The starting design is a 124-residue nanobody directed at an HTH ArsR-type domain-containing protein from Alphaproteobacteria. All the structures and binding outcomes here come from computational prediction, and none has been measured in an assay. Residues are numbered sequentially along each chain, without an antibody numbering scheme.

Target: MGRLIVLAEDLLRLLGSTNRLRIVERLVAGECSVKTLEAELAIRQPTLSQQLGELRKAGLVIDRREAQSVHYSMAPDHIEQVQRVLSALNGADAQRSHKPKSETRPVHAAQFGRVLSD

Starting nanobody: QVQLVESGGGSVQAGGSLRLSCAASGSISSFQAMAWFRQAPGKGREGVAVIGILTAYVDAVKGRFTISQDNAKNTLYLQMNSLKPEDTAMYYCAASRGPWSGSLDFLPSSMDYWGQGTQVTVSS

Backbone model:
Amino acid sequence: MGRLIVLAEDLLRLLGSTNRLRIVERLVAGECSVKTLEAELAIRQPTLSQQLGELRKAGLVIDRREAQSVHYSMAPDHIEQVQRVLSALNGADAQRSHKPKSETRPVHAAQFGRVLSD
Amino acid sequence: QVQLVESGGGSVQAGGSLRLSCAASGSISSFQAMAWFRQAPGKGREGVAVIGILTAYVDAVKGRFTISQDNAKNTLYLQMNSLKPEDTAMYYCAASRGPWSGSLDFLPSSMDYWGQGTQVTVSS
């Protein structure tokens, strides 16, 4: 059974929104509740829910309900391609960044999200 | 009632091209996704390409096949270039009212409507 591969230009079109790009950049680093996304990204409702909905309809993110919280993560099958696209978008900006290398993204949280999608 | 009718199949030598068409009896703008599937002899039906918010292809055909649609003609297309004997199969058009689920293990159960299929045969 062959696995599908998304066209990179369609990913670029989808991520060509400032809000959707920022959401995806955060979710690549790990699963995140809607409340945390709202606070960290300063994206107000109902805009945040609308953007998450578009990403979910596209199959790029998945939700997980936990009591009174909703959590989002990257769909596991898309993580590698999305990371490649994000690296290309940040390549032009990365040469102007002097961030310390001590920051670490929680790659393991994305792996946990992948288990739910498979 | 939605009917999907495939055409454009046939026999071609390896390296050749074919264009499949899928005419819909209703407006295709009401579908959230349309797709091509194929079934080779002795194998299950597998997804080839899907078009929706995102476009995706199985790895074996990426770069060789192009899915597209023309809403004015209510027609889905599959342009197949650089055909290989491994592409020999019955090709099916499919459509869904719901969006693609995001799973890259694209399953026939994701689709609501199916055509009858058109045979593609690629000889060495």
């Amino acid at each position: 059974m062959g696995r599908l591969i998304v066209l990179a230009e369609d990913l670029l079109r989808l991520l060509g929104s400032t809000n959707r790009l920022r959401i995806v950049e955060r979710l690549v680093a790990g699963e995140c509740s809607v409340k945390t996304l709202e606070a960290e990204l300063a994206i107000r409702q109902p805009t945040l829910s609308q953007q998450l909905g578009e990403l979910r309809k596209a199959g790029l993110v998945i939700d997980r309900r936990e009591a009174q919280s909703v959590h989002y993560s990257m769909a596991p099958d898309h993580i590698e391609q999305v990371q490649r696209v994000l690296s290309a978008l940040n390549g032009a900006d990365a040469q102007r960044s002097h961030k310390p290398k001590s920051e670490t993204r929680p790659v393991h949280a994305a792996q946990f999200g992948r288990v739910l999608s498979d | 009632q939605v009917q999907l009718v495939e055409s454009g199949g046939g026999s071609v030598q390896a390296g050749g091209s074919l264009r499949l068409s899928c005419a819909a009896s209703g407006s295709i703008s009401s579908f959230q996704a349309m797709a091509w599937f194929r079934q080779a002899p002795g194998k299950g039906r597998e997804g080839v390409a899907v078009i929706g918010i995102l476009t995706a292809y199985v790895d074996a055909v990426k770069g060789r096949f192009t899915i597209s649609q023309d809403n004015a003609k209510n027609t889905l297309y599959l342009q197949m270039n650089s055909l290989k004997p491994e592409d020999t199969a019955m090709y099916y058009c499919a459509a869904s009212r719901g969006p693609w689920s995001g799973s890259l293990d694209f399953l026939p159960s994701s689709m609501d409507y199916w055509g009858q299929g058109t045979q593609v045969t690629v000889s060495s």

The binder's CDR2 runs alongside the target's N-terminal strand, with backbone hydrogen bonds from Thr55 to target Leu7 and from Tyr57 to target Ile5. Just before this stretch, binder Leu54 sits among target Val6, Asp10, Leu11, Leu14 and Ala58, while binder Ile53 leans on target Lys57 and Ala58. From CDR3, Pro99 touches target Lys57, and Leu104 and Phe106 rest against target Leu4. Binder Asp105 lies near the like charge of target Asp77.

## Variant 1: Q32N

The predicted outcome of Q32N, in CDR1, is better engagement of the target than in the starting design. Gln32 has no lasting contact, whereas Asn32 lies against target Lys57 and hydrogen-bonds to its backbone. Asparagine keeps the amide on a side chain one carbon shorter, which probably places it better for that bond.

Elsewhere, binder Trp100 gains a hydrogen bond to the backbone of target Ala58 and binder Pro99 reaches target Arg56, while binder Leu104 loses its backbone pairing with target Leu4. Q32N is carried forward.

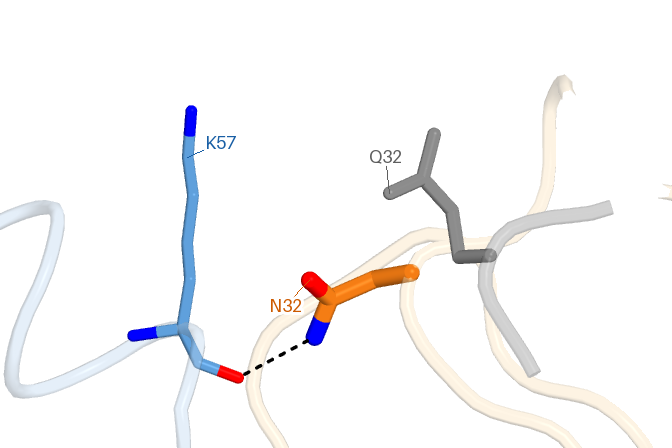
Q32N beside target Lys57, with the old side chain in gray, the new one in orange and the target's residues in blue. Only one of the repeated predictions is pictured each time, with dashes for its possible hydrogen bonds; the description keeps to bonds found in a majority of the models.

## Variant 2: A56Y, D105P, F106Y

Taken together, A56Y, D105P and F106Y may well bind the target more tightly than the best design so far, according to the model. In CDR2, Tyr56 keeps alanine's contacts with target Leu4 and Val6, extends to His78 and hydrogen-bonds to the backbone of Ala58. In CDR3, neither Asp105 nor Phe106 holds a stable contact after Q32N. Now Pro105 rests on target Gly59, and Tyr106 lies against target Leu4 and His78, hydrogen-bonding to the histidine.

The pose shifts too: binder Ser101 and Gly102 gain hydrogen bonds to target Asp63, and binder Asn32 lets go of target Lys57. Tyrosine plausibly suits a surface that mixes nonpolar side chains with polar groups, and proline removes a negative charge and may stiffen the loop. The credit can't be divided among the mutations, and all three are kept.

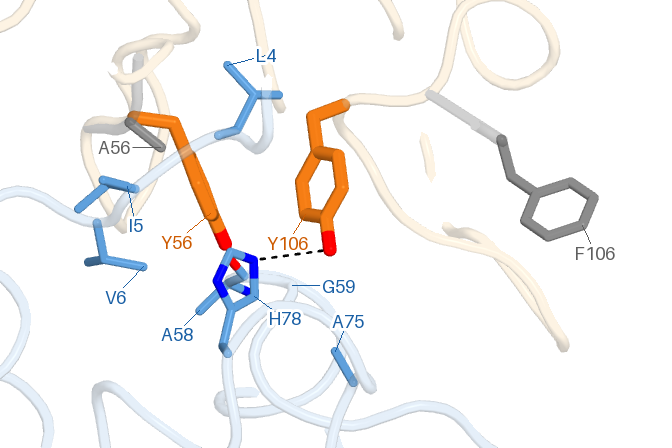
A56Y and F106Y, shown with target residues including Leu4, Val6, Ala58 and His78.

## Variant 3: L54F

The modeled complex suggests that L54F greatly loosens binding compared with the best design so far. Leu54 nestles among target Val6, Asp10, Leu14 and Ala58, and with phenylalanine there the binder has no reliable placement. Both residues are hydrophobic, so the likely problem is shape: a broad, rigid ring may not fit where leucine does. Leu54 stays.

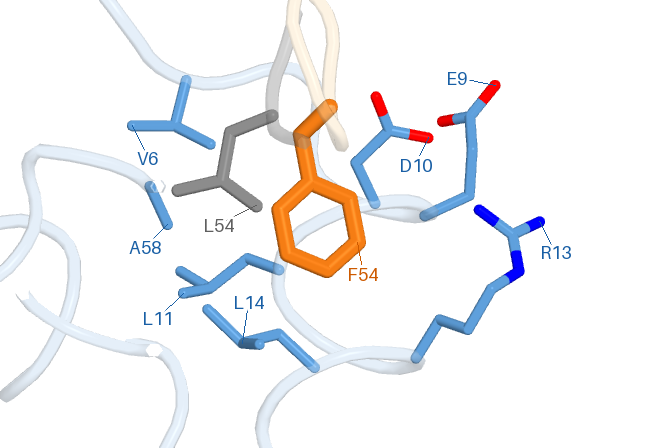
L54F laid onto the earlier design's pose, near target Val6, Asp10, Leu14 and Ala58.

## Variant 4: G102F

In the G102F variant, predicted recognition of the target is far poorer than in the best design so far. Gly102 hydrogen-bonds to target Asp63 through its backbone, and the variant yields no dependable complex. Glycine lets a loop turn tightly and come close to another chain, so a large side chain could either collide with the target or distort the turn. Gly102 is retained.

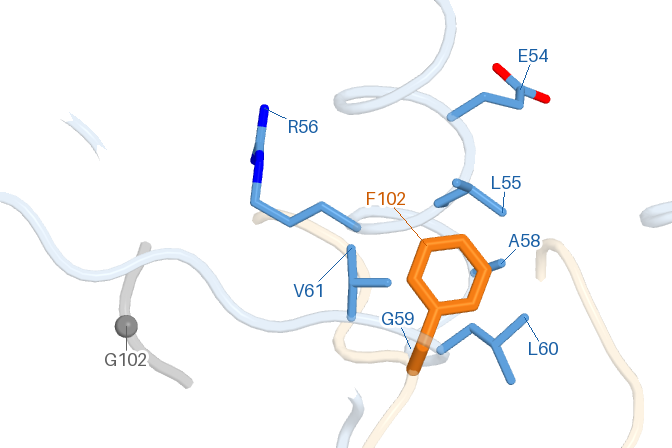
G102F superimposed on the earlier pose, with target residues including Arg56, Gly59 and Val61.

## Variant 5: I53R

In the I53R variant, the modeled interaction is severely weakened. Ile53 lies against target Lys57 and Ala58, but Arg53 finds no consistent partner. The binder moves, and its Trp100 loses contact with target Lys57. A reasonable reading is that isoleucine covers alanine and the hydrocarbon stem of lysine, whereas arginine brings a positive charge toward an already positive spot. The mutation is dropped.

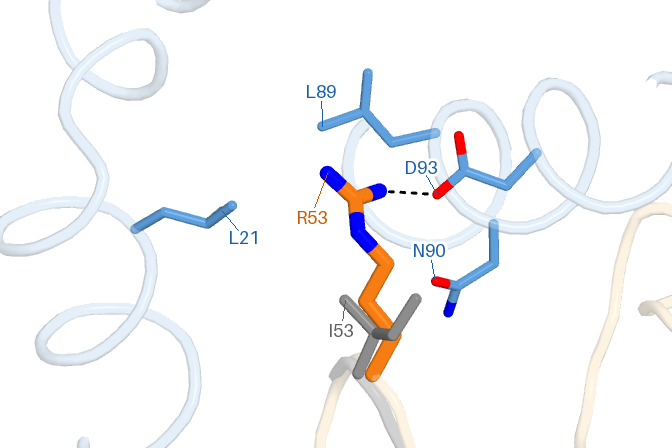
I53R with the old binder laid onto the new pose, showing target Leu21, Leu89, Asn90 and Asp93.

## Variant 6: Y106F

Relative to the best design so far, Y106F is predicted to be highly detrimental to binding. This reversion removes only the hydroxyl from a ring that touches target Leu4 and His78, yet the model can no longer place the binder with confidence. That points to the hydrogen bond with His78 as an important anchor in this design, although it doesn't show that F106Y alone produced the gain in variant 2. Tyr106 stays.

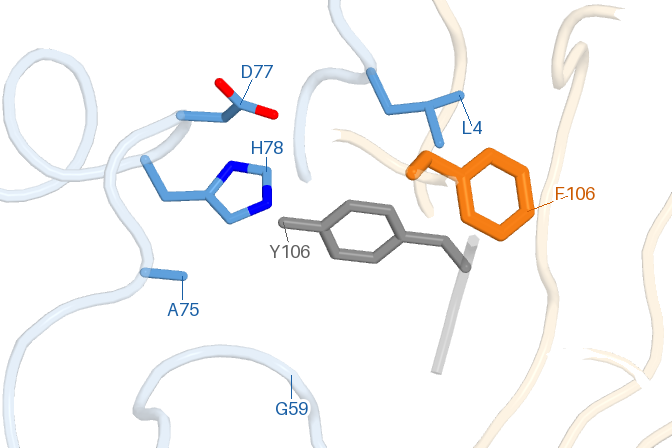
Y106F overlaid on the earlier pose, near target Leu4, Gly59 and His78.

## Variant 7: V58I, L104F, Y106F

The computed outcome of V58I, L104F and Y106F together is a large loss of engagement. Beforehand, Val58 touches target Gly2, Leu104 lies on target Gly59 and Ile62, and Tyr106 bonds to target His78. Afterward there is no trustworthy pose to inspect. Y106F is enough to do this by itself, so we learn little about the larger side chains at 58 and 104, except that they don't rescue it. None is kept.

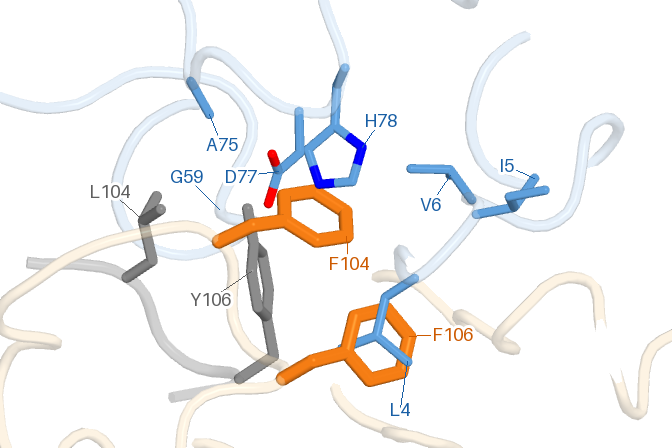
L104F and Y106F laid onto the earlier pose, with target Leu4, Gly59, Ala75 and His78 among the residues drawn.

## Variant 8: V58A

Taken alone, V58A is expected to bind about as tightly as the best design so far. Val58 contacts target Gly2, while the smaller alanine only grazes target Arg3 and Leu4. The valine's contact, at the tip of the target chain, apparently contributes little. With no clear gain, the design keeps Val58.

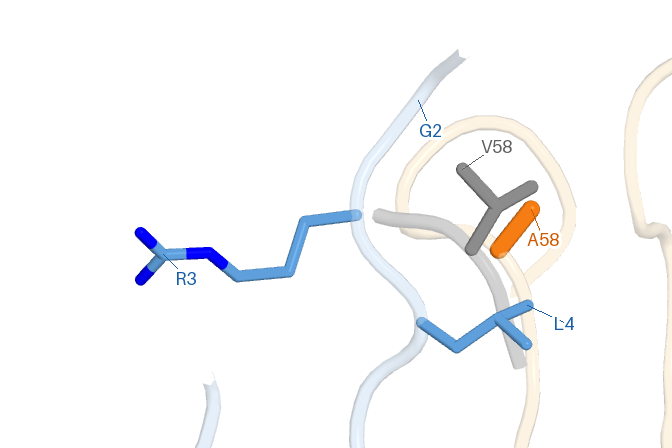
V58A next to target Gly2, Arg3 and Leu4.

## Variant 9: Y56R, D59N, S103I

The modeling suggests that Y56R, D59N and S103I together loosen binding sharply. Tyr56 spans target Leu4, Val6 and His78 and bonds to the backbone of Ala58, Asp59 rests against target Ile5, and Ser103 only brushes target Ile62. The variant settles into no convincing arrangement. Swapping a well-embedded ring for a flexible, charged chain is the natural suspect, but the other mutations may contribute. All are discarded.

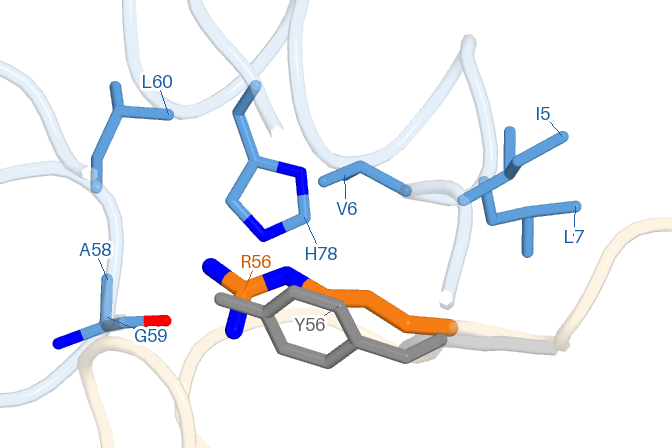
Y56R placed on the earlier pose, near target Val6, Ala58 and His78.

## Variant 10: V50I

In the V50I variant, predicted recognition is roughly equal to that of the best design so far. Val50, in CDR2, scarcely reaches target Leu4, and isoleucine's extra carbon makes a fuller contact. There seems to be room for it, but the added packing brings no clear benefit, so Val50 remains.

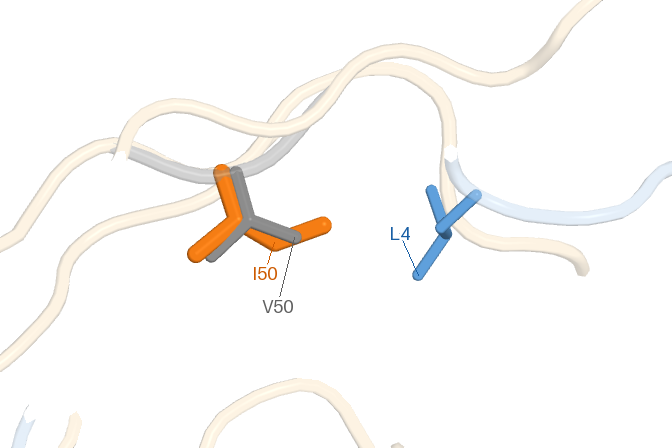
V50I beside target Leu4.

## Variant 11: Y106N

In the Y106N variant, the computed interaction is much weaker. Asn106 holds neither of tyrosine's partners, target Leu4 and His78. Binder Ser101 and Gly102 also lose their hydrogen bonds to target Asp63, and new contacts, such as binder Trp100 with target Gly59, don't compensate.

Phenylalanine offers the ring without the hydroxyl, and asparagine offers hydrogen bonding without the ring or the reach. Together they suggest that this position needs both features. Tyr106 stays.

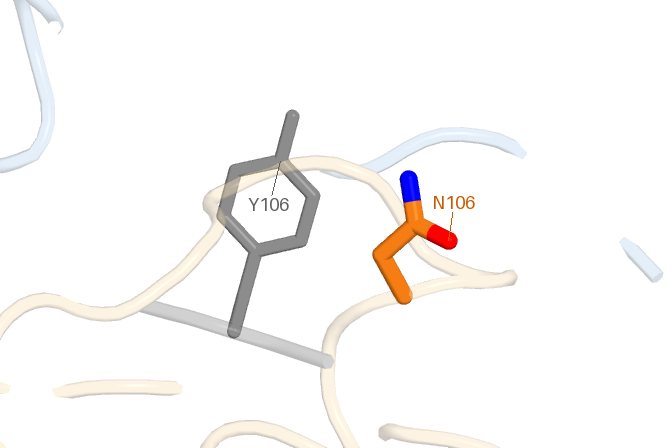
Y106N with the old binder laid onto the new pose, where no target residue is close enough to be drawn.

## Variant 12: L54N, D59N, Y106K

The combination of L54N, D59N and Y106K is predicted to be very detrimental, and it leaves the binder's position unresolved. It puts a polar amide into the largely nonpolar site by target Val6 and Leu14, neutralizes the aspartate beside target Ile5, and replaces the ring at target His78 with lysine. The changes at 54 and 106 could each plausibly explain the loss, while D59N can't be judged separately. None is carried forward.

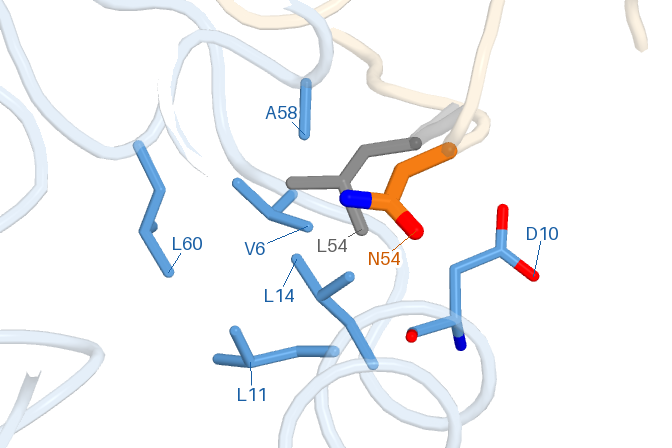
L54N superimposed on the earlier pose, among target Val6, Asp10, Leu14 and Ala58.

## Variant 13: L54I, L104N, P105T

The predicted outcome of L54I, L104N and P105T is a steep drop in engagement, with no credible bound structure. Isoleucine branches closer to the backbone than leucine and may fit differently against target Val6 and Leu14. Asn104 gives up the nonpolar surface that meets target Gly59 and Ile62, and Thr105 removes the proline ring resting on Gly59. Any of these could matter, so this is no verdict on L54I alone. The set is dropped.

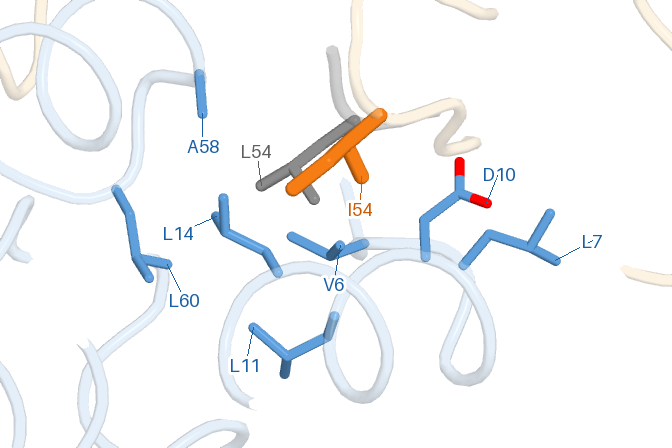
L54I overlaid on the earlier pose, near target Val6, Leu11, Leu14 and Ala58.

## Variant 14: I53S, Y57G, S103F

Taken as a set, I53S, Y57G and S103F are expected to bind far less tightly than the best design so far. The model finds no firm docking, so only the old contacts offer clues. Serine would cover less of target Lys57 and Ala58 than Ile53 does. Tyr57 pairs with target Ile5 through its backbone, which glycine can also do, but glycine's flexibility may unsettle that stretch. Phe103 adds bulk near target Ile62. The causes can't be separated, and none of the mutations is kept.

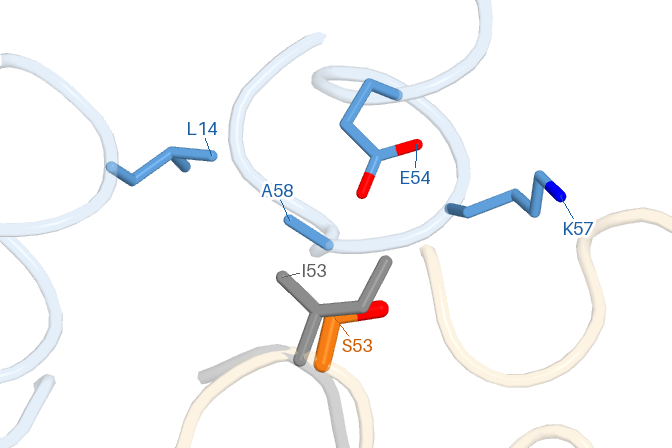
I53S laid onto the earlier pose, with target Leu14, Glu54, Lys57 and Ala58.

## Variant 15: W100K

The modeled complex suggests that W100K tightens binding over the best design so far. Trp100, in CDR3, lies against target Lys57, whereas Lys100 only skims target Arg56. The lysine's own contacts therefore don't explain the gain, particularly beside positively charged target residues.

What changes is the neighborhood. Binder Asn32 recovers its contact with target Lys57 and the hydrogen bond to that residue's backbone, and the backbone of binder Pro99 now bonds to target Arg56. Removing the bulky indole may let both settle closer. W100K is carried forward.

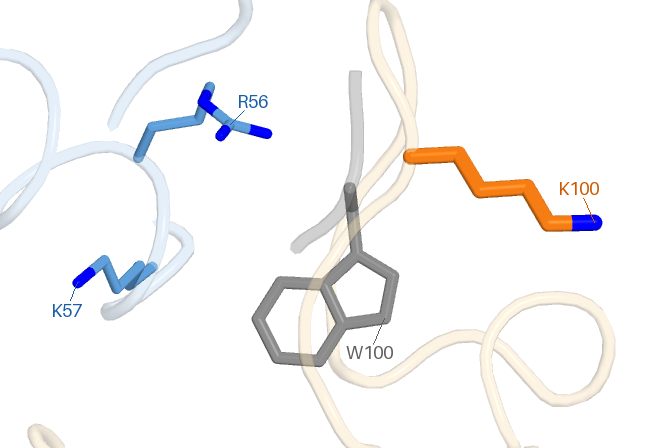
W100K near target Arg56 and Lys57.

## Variant 16: S101T

In the S101T variant, predicted recognition is about level with the best design so far, which now includes Lys100. Ser101 hydrogen-bonds to target Asp63, while Thr101 lies against target Arg65 instead. The exchange appears to be roughly even, suggesting that serine's bond is replaceable. Ser101 is retained.

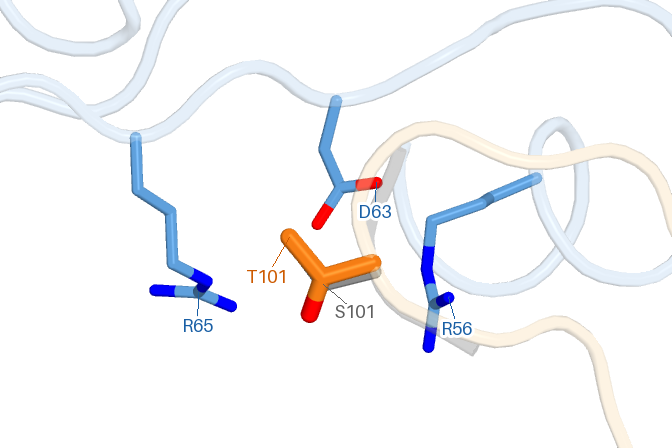
S101T with target Arg56, Asp63 and Arg65.

## Variant 17: S103R

In the S103R variant, the modeled interaction is essentially preserved. Serine and arginine both make only glancing contact with target Ile62, so the longer side chain probably points toward solvent. The hydrogen bond from binder Pro99 to target Arg56 disappears without an evident cost. Ser103 stays.

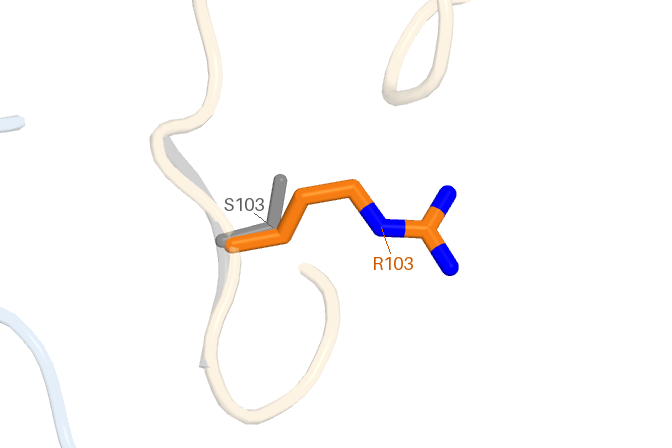
S103R, with no target residue near enough to be drawn.

## The resulting design

The best design overall is variant 15, which carries Q32N, A56Y, W100K, D105P and F106Y. Its interface is modeled with confidence, and it is predicted to bind far better than the starting nanobody.

Final sequence: QVQLVESGGGSVQAGGSLRLSCAASGSISSFNAMAWFRQAPGKGREGVAVIGILTYYVDAVKGRFTISQDNAKNTLYLQMNSLKPEDTAMYYCAASRGPKSGSLPYLPSSMDYWGQGTQVTVSS

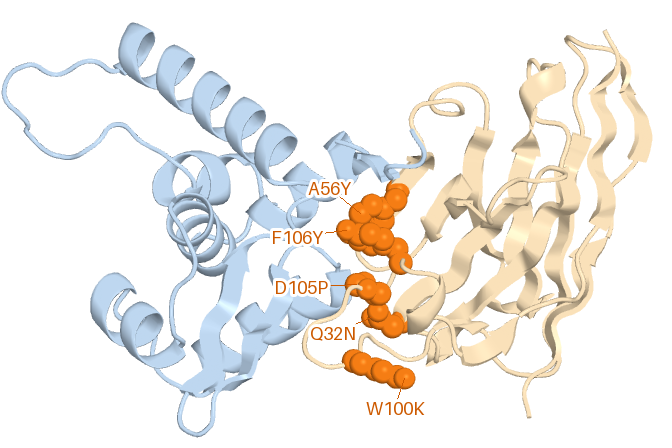
The whole final complex, with the target in pale blue, the binder in pale orange and the side chains that differ from the start as orange spheres.

## What the predictions favor for this target

The predictions favor a CDR2 whose backbone pairs with target Ile5 and Leu7 through binder Tyr57 and Thr55, with the threonine also bonding to target Asp10. Next to it, they favor aliphatic side chains: Leu54 against target Val6, Leu14 and Ala58, and Ile53 against target Lys57 and Ala58.

Around target Leu4 and His78, the favored design places tyrosines at binder positions 56 and 106, each combining ring packing with a hydrogen bond. The evidence is most direct at 106. Binder Leu104 and Pro105 cover target Gly59, though neither is tested alone, and binder Gly102 brings the CDR3 backbone up to target Asp63. Near target Arg56 and Lys57, the models prefer Asn32 to glutamine and Lys100 to tryptophan, the latter probably for the room it leaves.

The predictions argue against arginine at binder position 53, phenylalanine at 54 or 102, and losing either the ring or the hydroxyl at 106. Positions 50, 58, 101 and 103 each tolerate the single substitution tried, but offer no clear gain in predicted binding.